The target was FlhD from Betaproteobacteria, a regulator of flagellar gene transcription. The site was a largely helical surface with exposed hydrophobic side chains bordered by charged ones.

Target sequence: MQANELTMEIKELNLTYLMLAQQMVRADKDMAIFRLGISKDIAEILGVLTPGQILKLSNSNMMLCRIRFDDSLVLGMLANYGKEKTMVQSHAAILLAGQPVEEIS

Starting antibody Fv: VH: QVQLVQSGAEVKKPGSSVKVSCKASGYTSGYQLISWVRQAPGQGLEYLGIILPTFNNPNYNEKFKGRVTITADKSTSTAYMELSSLRSEDTAVYYCARSVFSLESVTFGEAVWGQGTMVTVSS VL: DVVMTQSPLSLPVTLGQPASISCRSSQSLVDILGDIDLYWFQQRPGQSPRRLIYEASNRSSGVPDRFSGSGSGTDFTLKISRVEAEDVGVYYCMQSKTANETFGQGTKLEIK

Structure prediction before any mutation:
Amino acid sequence: MQANELTMEIKELNLTYLMLAQQMVRADKDMAIFRLGISKDIAEILGVLTPGQILKLSNSNMMLCRIRFDDSLVLGMLANYGKEKTMVQSHAAILLAGQPVEEIS
Amino acid sequence: QVQLVQSGAEVKKPGSSVKVSCKASGYTSGYQLISWVRQAPGQGLEYLGIILPTFNNPNYNEKFKGRVTITADKSTSTAYMELSSLRSEDTAVYYCARSVFSLESVTFGEAVWGQGTMVTVSS
Amino acid sequence: DVVMTQSPLSLPVTLGQPASISCRSSQSLVDILGDIDLYWFQQRPGQSPRRLIYEASNRSSGVPDRFSGSGSGTDFTLKISRVEAEDVGVYYCMQSKTANETFGQGTKLEIK
């Protein structure tokens, strides 16, 4: 795959991600914070972006979303899915653990 | 050259609905933002709302929330604006306009405008 | 909503002379990305609007260089260095910083 084609795929992924993230924030901000693993401040910014601003942000060579497999608790939950009934109960704690090292409240 | 072709003029009675179509003709690459703007006779421009046809969630001017519905059919490159509960004050030329976005180069604002669709609401 | 105020609303100009149109916004049009979300449109008699200037100062493709935009924050200006007969029409400023785009009232340019 050519480098230019990979850059286009990154930008398309960024656009899809930002559009979905905004819809999630507008529907239920607390659930969006939980499911996206983003801060409250980022969720509030996402909620007020115009479509043009989303397109500008998506036009980056950098992936705007990140893989959360580096969270050991997320990996543990995924590896144990279907084995234990604690998956739903652990979801919030795992996603919050992926946030920056600052007090969550 | 990219053009937006709108459906023809309509005459409607108060309380009814109108649906205006806007078809993109000519080649376009990337993503399109389709805005809807109206202009009452002798008046200025008024924004109605916007849609990115790739996604299912349009944004509306709060003034028209509940009366305006903006949709798109990606397979036909056509956007639609439906205005319900028509009043005489809704008599206007309705324009679609778009920004063509290439993810290699971004074009901003309503760069291309349709020819307009006259909607007349008379009792 | 962001209020966009244009002046003058009527602008008679002698052919070949400069023209200047002012647009003021009720809040800064600098968006979260640092871009200025201010646009200028021209509507010739009987035609659809045409974009002249995007992001305050950039000319759209095919727009003559006698058109220029300037300004920042809340105060913006569209200038025509030498008015030609084809410049007759109504000029609008518009903001897209907020989701609810708003237009100025329009400035009617006429040849006197």

Binder residues are marked HC (heavy chain) or LC (light chain), numbered sequentially along each; unmarked residues belong to the target. Initially, the HC loops covered Leu15, Met19, Pro51 and Leu55, while acidic LC residues surrounded Lys56. Every structure and effect on binding described here was computed, not measured.

## Step 1: HC 103

With HC Leu103Phe, predicted binding got better. This CDR-H3 residue kept Met8 and Lys11, gave up Glu12 and reached Leu15, Ser58 and Asn59. The larger ring apparently bridged both segments of the site, outweighing a lost salt bridge from LC Asp37 to Lys56. This variant became the incumbent, the best design so far and the base for further mutations.

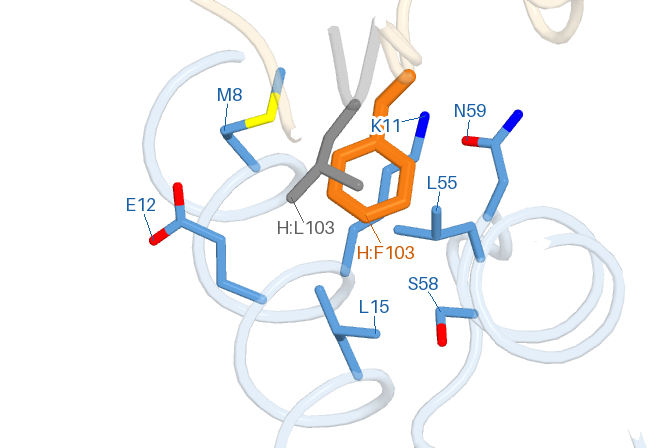
HC Leu103Phe near target Met8, Leu15 and Asn59, with the old side chain gray, the new orange and target residues blue. Throughout, dashed lines are the polar contacts of just the one model drawn; the discussion ignores those that don't recur across predictions.

## Step 2: HC 31 and 108

The HC Tyr31Phe/HC Phe108Asn variant was predicted to bind far worse and was dropped. HC Tyr31 had rested against Leu15 and Leu55, and HC Phe108 against Gly52, Leu55 and Lys56. The variant could not be placed reliably, leaving the roles of the lost hydroxyl and lost ring unresolved.

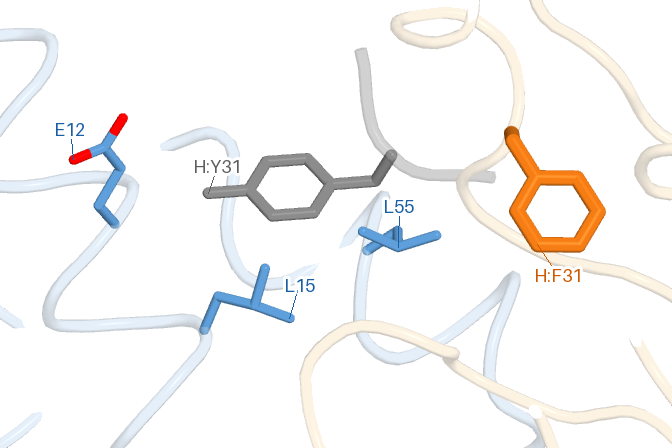
HC Tyr31Phe laid onto the earlier pose, beside target Glu12, Leu15 and Leu55.

## Step 3: HC 106 and LC 55

Applied to the incumbent, HC Val106Glu/LC Glu55Arg was about neutral for modelled binding and was not kept. HC Glu106 added a hydrogen bond to the existing Asn59 contact. LC Arg55 lost the salt bridge to Lys56, but LC Asp31 and LC Asp37 each gained one, perhaps compensating.

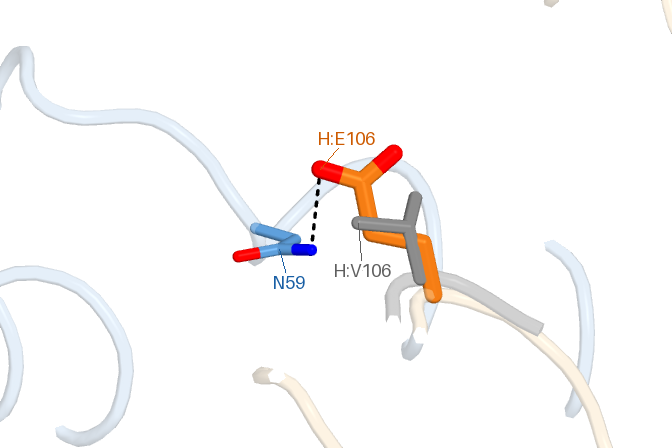
HC Val106Glu beside target Asn59.

## Step 4: HC 50 and 55

When it came to HC Ile50Phe/HC Phe55Val, predicted binding got much worse, and the incumbent stayed. In CDR-H2, HC Ile50 had touched Pro51, and HC Phe55 had covered Leu15, Thr16 and Met19. No dependable pose emerged; crowding at the first position and lost coverage at the second were both plausible.

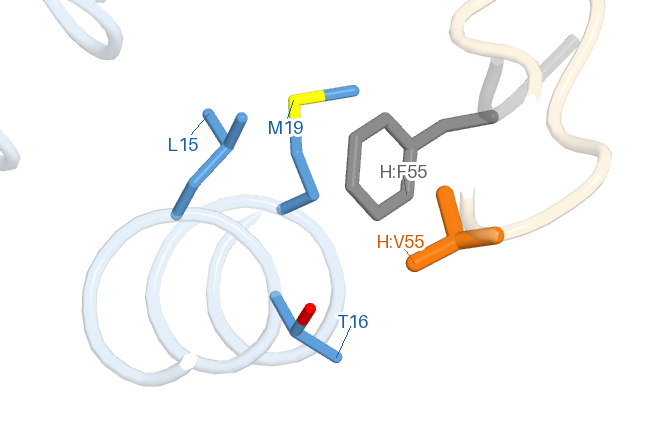
HC Phe55Val with target Leu15, Thr16 and Met19.

## Step 5: HC 52 and LC 99

The HC Leu52Phe/LC Ala99Leu variant was computed to bind far better and became the incumbent. HC Phe52 added Leu15 to its contacts with Met19 and Leu55. In CDR-L3, where alanine had only grazed Thr50, leucine lay against Val48 and Thr50. Both probably buried more hydrophobic surface, though their contributions were not separated.

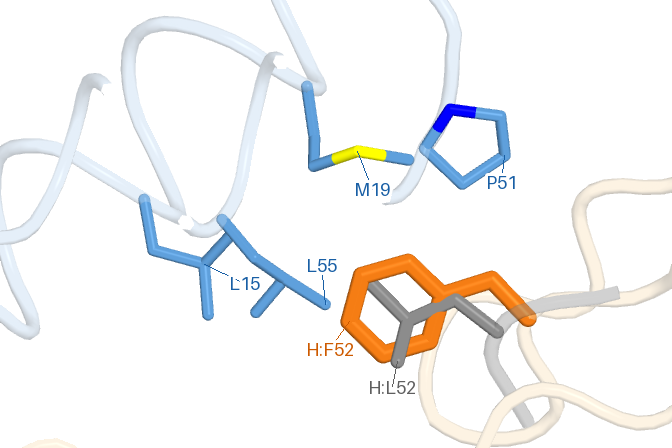
HC Leu52Phe among target Leu15, Met19, Pro51 and Leu55.

## Step 6: HC 55 and LC 31

On the incumbent, HC Phe55Leu/LC Asp31Glu strongly disfavored predicted binding and was discarded. LC Asp31 had only brushed Gln53 and Lys56, so losing the ring over Leu15, Thr16 and Met19 seemed the likelier cause. There was no trustworthy pose to check this against.

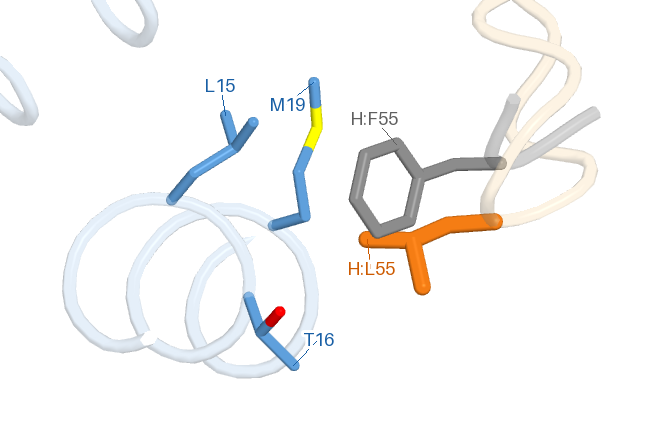
HC Phe55Leu beside target Leu15, Thr16 and Met19.

## Step 7: HC 108 and LC 35

With HC Phe108Glu/LC Asp35Asn, predicted binding stayed about where it was, so the incumbent remained. HC 108 lost its packing against Gly52 and Leu55, both new residues merely grazed Lys56, and two LC salt bridges to that lysine disappeared. The contacts did not explain why this cost so little.

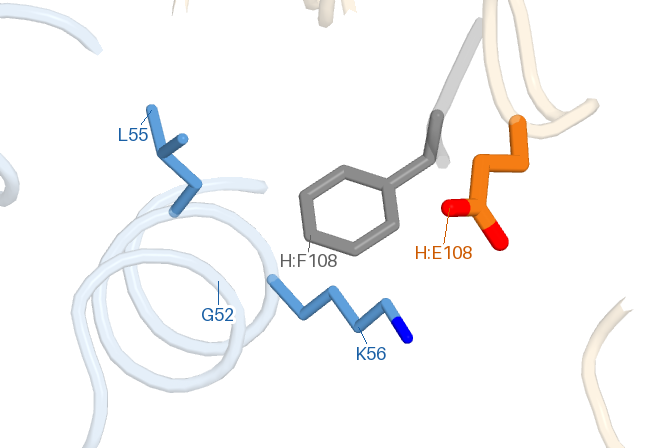
HC Phe108Glu with target Gly52, Leu55 and Lys56.

## Step 8: HC 103

The HC Phe103Trp variant was expected to bind about the same and was not adopted. Tryptophan lost Met8 but hydrogen-bonded to Glu12 and made a backbone hydrogen bond with Asn59. Either aromatic side chain seemed to suit the position, the extra polar contacts bringing no net gain.

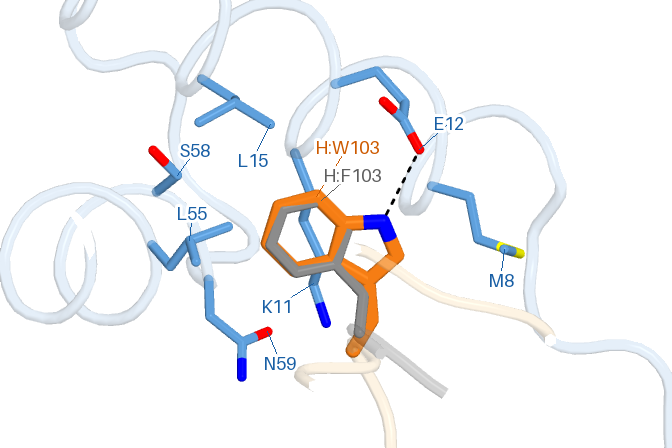
HC Phe103Trp near target Met8, Glu12 and Asn59.

## Step 9: HC 30 and 59

Applied to the incumbent, HC Gly30Lys/HC Asn59Tyr favored predicted binding, and both mutations were carried forward. Where glycine had made no lasting contact, lysine formed a salt bridge from CDR-H1 to Glu12. HC 59 traded a hydrogen bond with Arg26 for one with Gln22, and its new ring met Gln22 and Pro51. Charge pairing, added packing or both could have helped.

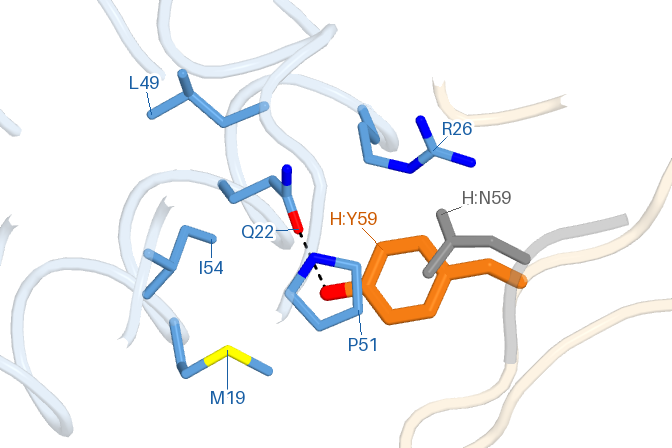
HC Asn59Tyr near target Gln22, Arg26 and Pro51.

## Step 10: LC 37 and 99

For LC Asp37Gln/LC Leu99Asp, computed binding got far worse, and neither was kept. LC 37 lost its hydrogen bond to Gln53. LC Leu99 had covered Val48, Leu49 and Thr50, whereas aspartate scarcely reached Thr50. A carboxylate probably suited that largely nonpolar patch poorly, although it was not tested alone.

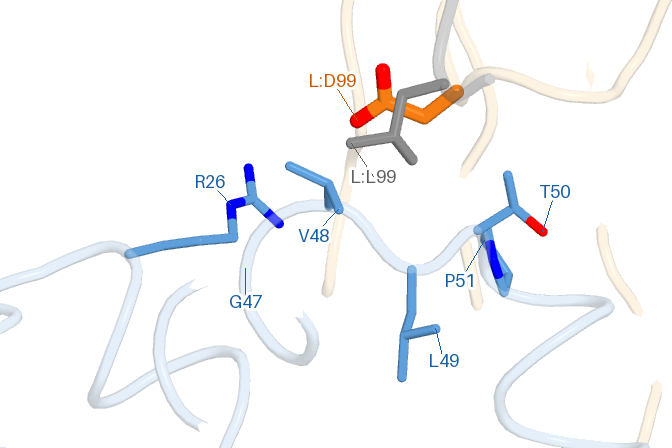
LC Leu99Asp beside target Val48, Leu49 and Thr50.

## Step 11: HC 101

The HC Phe101Tyr variant was predicted to bind worse and was set aside. The ring still met Leu55 and Lys56, and tyrosine added hydrogen bonds to the Leu55 backbone and Asn59. However, HC Phe103 lost Ser58 and HC Val106 lost Asn59, suggesting that accommodating the hydroxyl disturbed neighboring CDR-H3 packing.

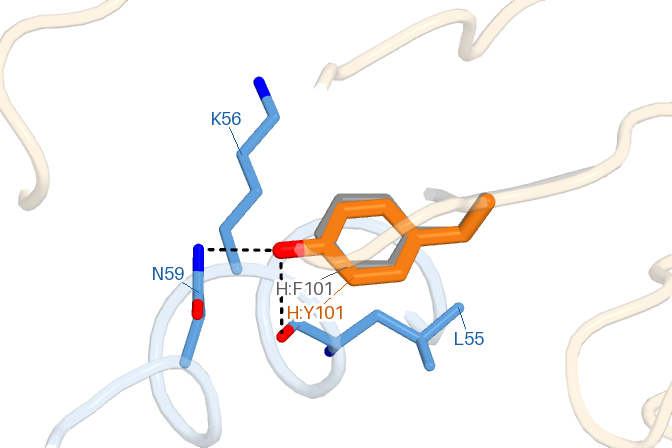
HC Phe101Tyr with target Leu55, Lys56 and Asn59.

## Step 12: HC 103

Made on the incumbent, the reversion HC Phe103Leu strongly disfavored modelled binding, so phenylalanine stayed. Leucine held Met8 and Lys11 but lost Ser58 and Asn59, including a backbone hydrogen bond. Two regained LC salt bridges to Lys56 did not make up the difference. As in step 1, aromatic reach appeared to matter.

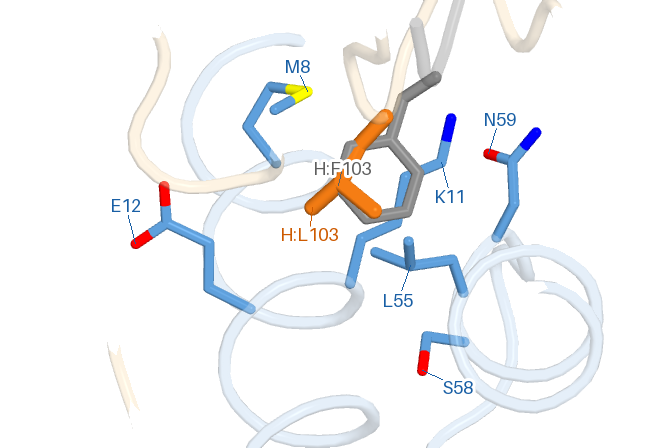
HC Phe103Leu near target Met8, Lys11, Ser58 and Asn59.

## Step 13: LC 33

With LC Leu33Glu, predicted binding got much worse, and the mutation was rejected. This CDR-L1 leucine had lain across Gln53, Lys56 and Leu57; glutamate retained only Lys56, without a salt bridge. Some HC contacts with Pro51 and Leu55 also vanished. The position seemed to need nonpolar bulk despite the nearby positive charge.

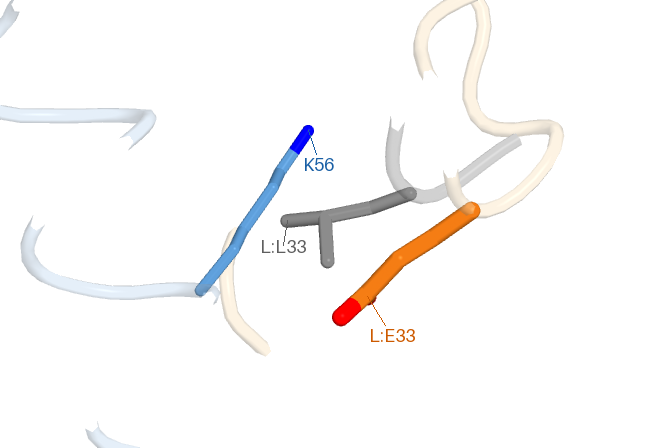
LC Leu33Glu beside target Lys56, with the old binder laid onto the new pose.

## Step 14: HC 101 and 108

The HC Phe101Val/HC Phe108Gly variant was computed to bind worse and was dropped. The two rings had together covered Gly52, Leu55 and Lys56, and neither replacement held a stable contact. HC Val100 picked up Leu55, possibly softening the loss.

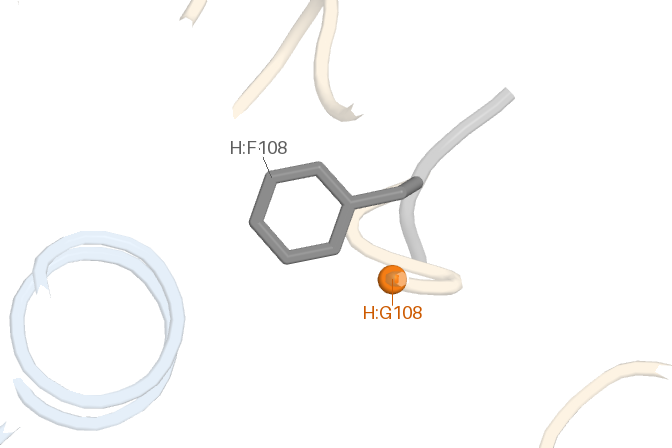
HC Phe108Gly, with the old binder laid onto the new pose and no target residue close enough to draw.

## Step 15: HC 55 and 101

Applied to the incumbent, HC Phe55Thr/HC Phe101Tyr strongly disfavored predicted binding and was not retained. Threonine kept Met19 but lost Leu15 and Thr16, while tyrosine shifted from Leu55 and Lys56 to Lys11 and Asn59. The drop exceeded that for HC Phe101Tyr alone, implicating the missing HC 55 ring.

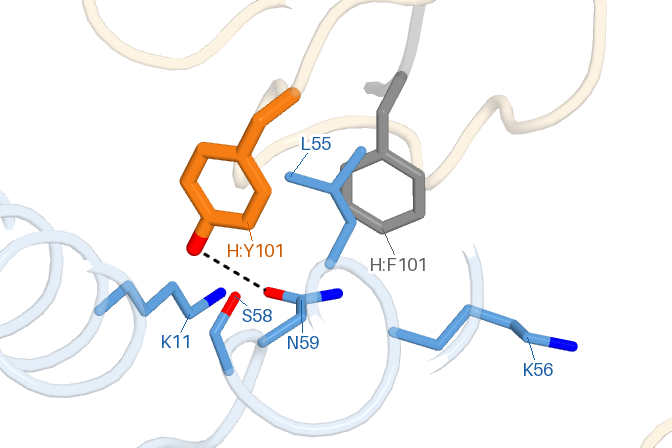
HC Phe101Tyr among target Lys11, Leu55, Lys56 and Asn59.

## Step 16: HC 55 and 101

When it came to HC Phe55Leu/HC Phe101Ile, modelled binding got far worse, and the incumbent stood. HC Leu55 retained only Met19, and HC Ile101 only target Leu55. Hydrophobicity alone seemed insufficient for this pair, since the aliphatic replacements covered less than the rings had.

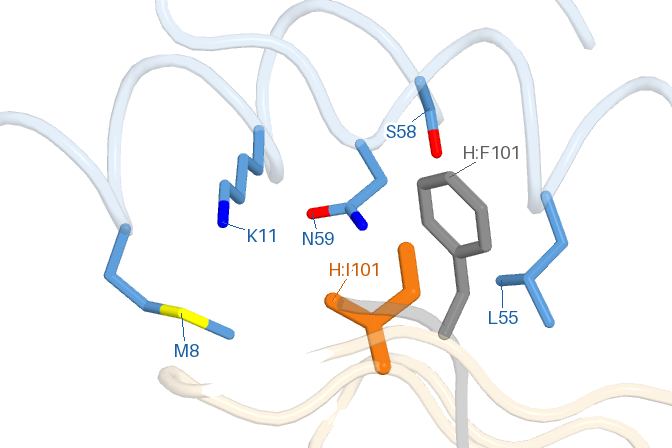
HC Phe101Ile near target Leu55, Ser58 and Asn59, with the old binder laid onto the new pose.

## Step 17: HC 30 and 31

The HC Lys30Arg/HC Tyr31Arg variant was predicted to bind worse and was not kept. Both arginines formed salt bridges with Glu12, but HC 31 lost its packing against Glu12 and Leu15, keeping Leu55. A second charge on the same glutamate probably could not replace the tyrosine ring.

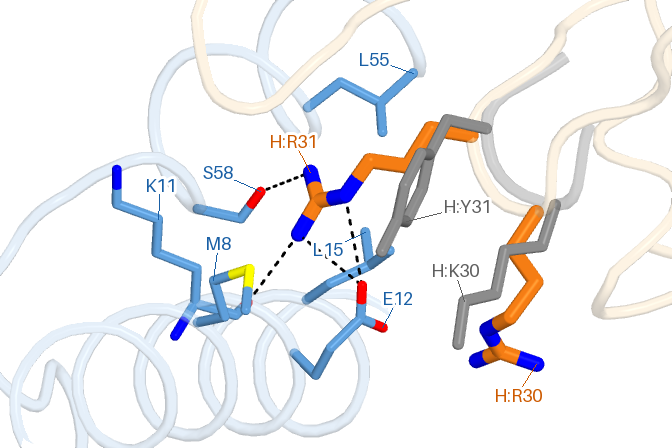
HC Lys30Arg/HC Tyr31Arg near target Glu12, Leu15 and Leu55.

## What the target favored

The best design came from step 9 and was predicted to bind far better than the start, with a confidently modelled interface. It carried HC Gly30Lys/Leu52Phe/Asn59Tyr/Leu103Phe and LC Ala99Leu.

Its sequence: VH: QVQLVQSGAEVKKPGSSVKVSCKASGYTSKYQLISWVRQAPGQGLEYLGIIFPTFNNPYYNEKFKGRVTITADKSTSTAYMELSSLRSEDTAVYYCARSVFSFESVTFGEAVWGQGTMVTVSS VL: DVVMTQSPLSLPVTLGQPASISCRSSQSLVDILGDIDLYWFQQRPGQSPRRLIYEASNRSSGVPDRFSGSGSGTDFTLKISRVEAEDVGVYYCMQSKTLNETFGQGTKLEIK

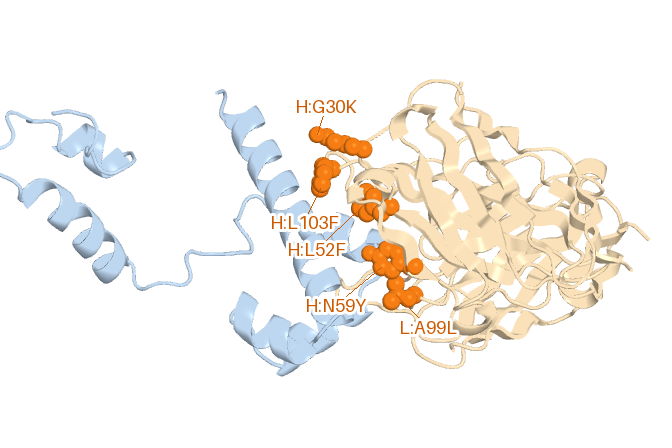
The whole final complex, with the target pale blue, the binder pale orange and side chains that differ from the start as orange spheres.

The predictions favored aromatic coverage of Leu15, Met19 and Leu55 by HC Tyr31, HC Phe52, HC Phe55 and HC Phe101, with phenylalanine or tryptophan at HC 103 spanning Lys11 to Asn59. They also favored leucines at LC 33, against Leu57, and LC 99, against Val48 to Thr50. Around this core, HC Lys30 paired with Glu12, HC Tyr59 hydrogen-bonded to Gln22, and LC acids met Lys56. Single mutations supported the preferences at HC 101, HC 103 and LC 33; the rest were inferred from pairs.

The predictions argued against acids at the two LC leucines, smaller side chains at HC 55 or HC 103, and a hydroxyl on the HC 101 ring. Individual salt bridges to Lys56 appeared dispensable, and extra polar contacts generally did not repay lost packing in the core.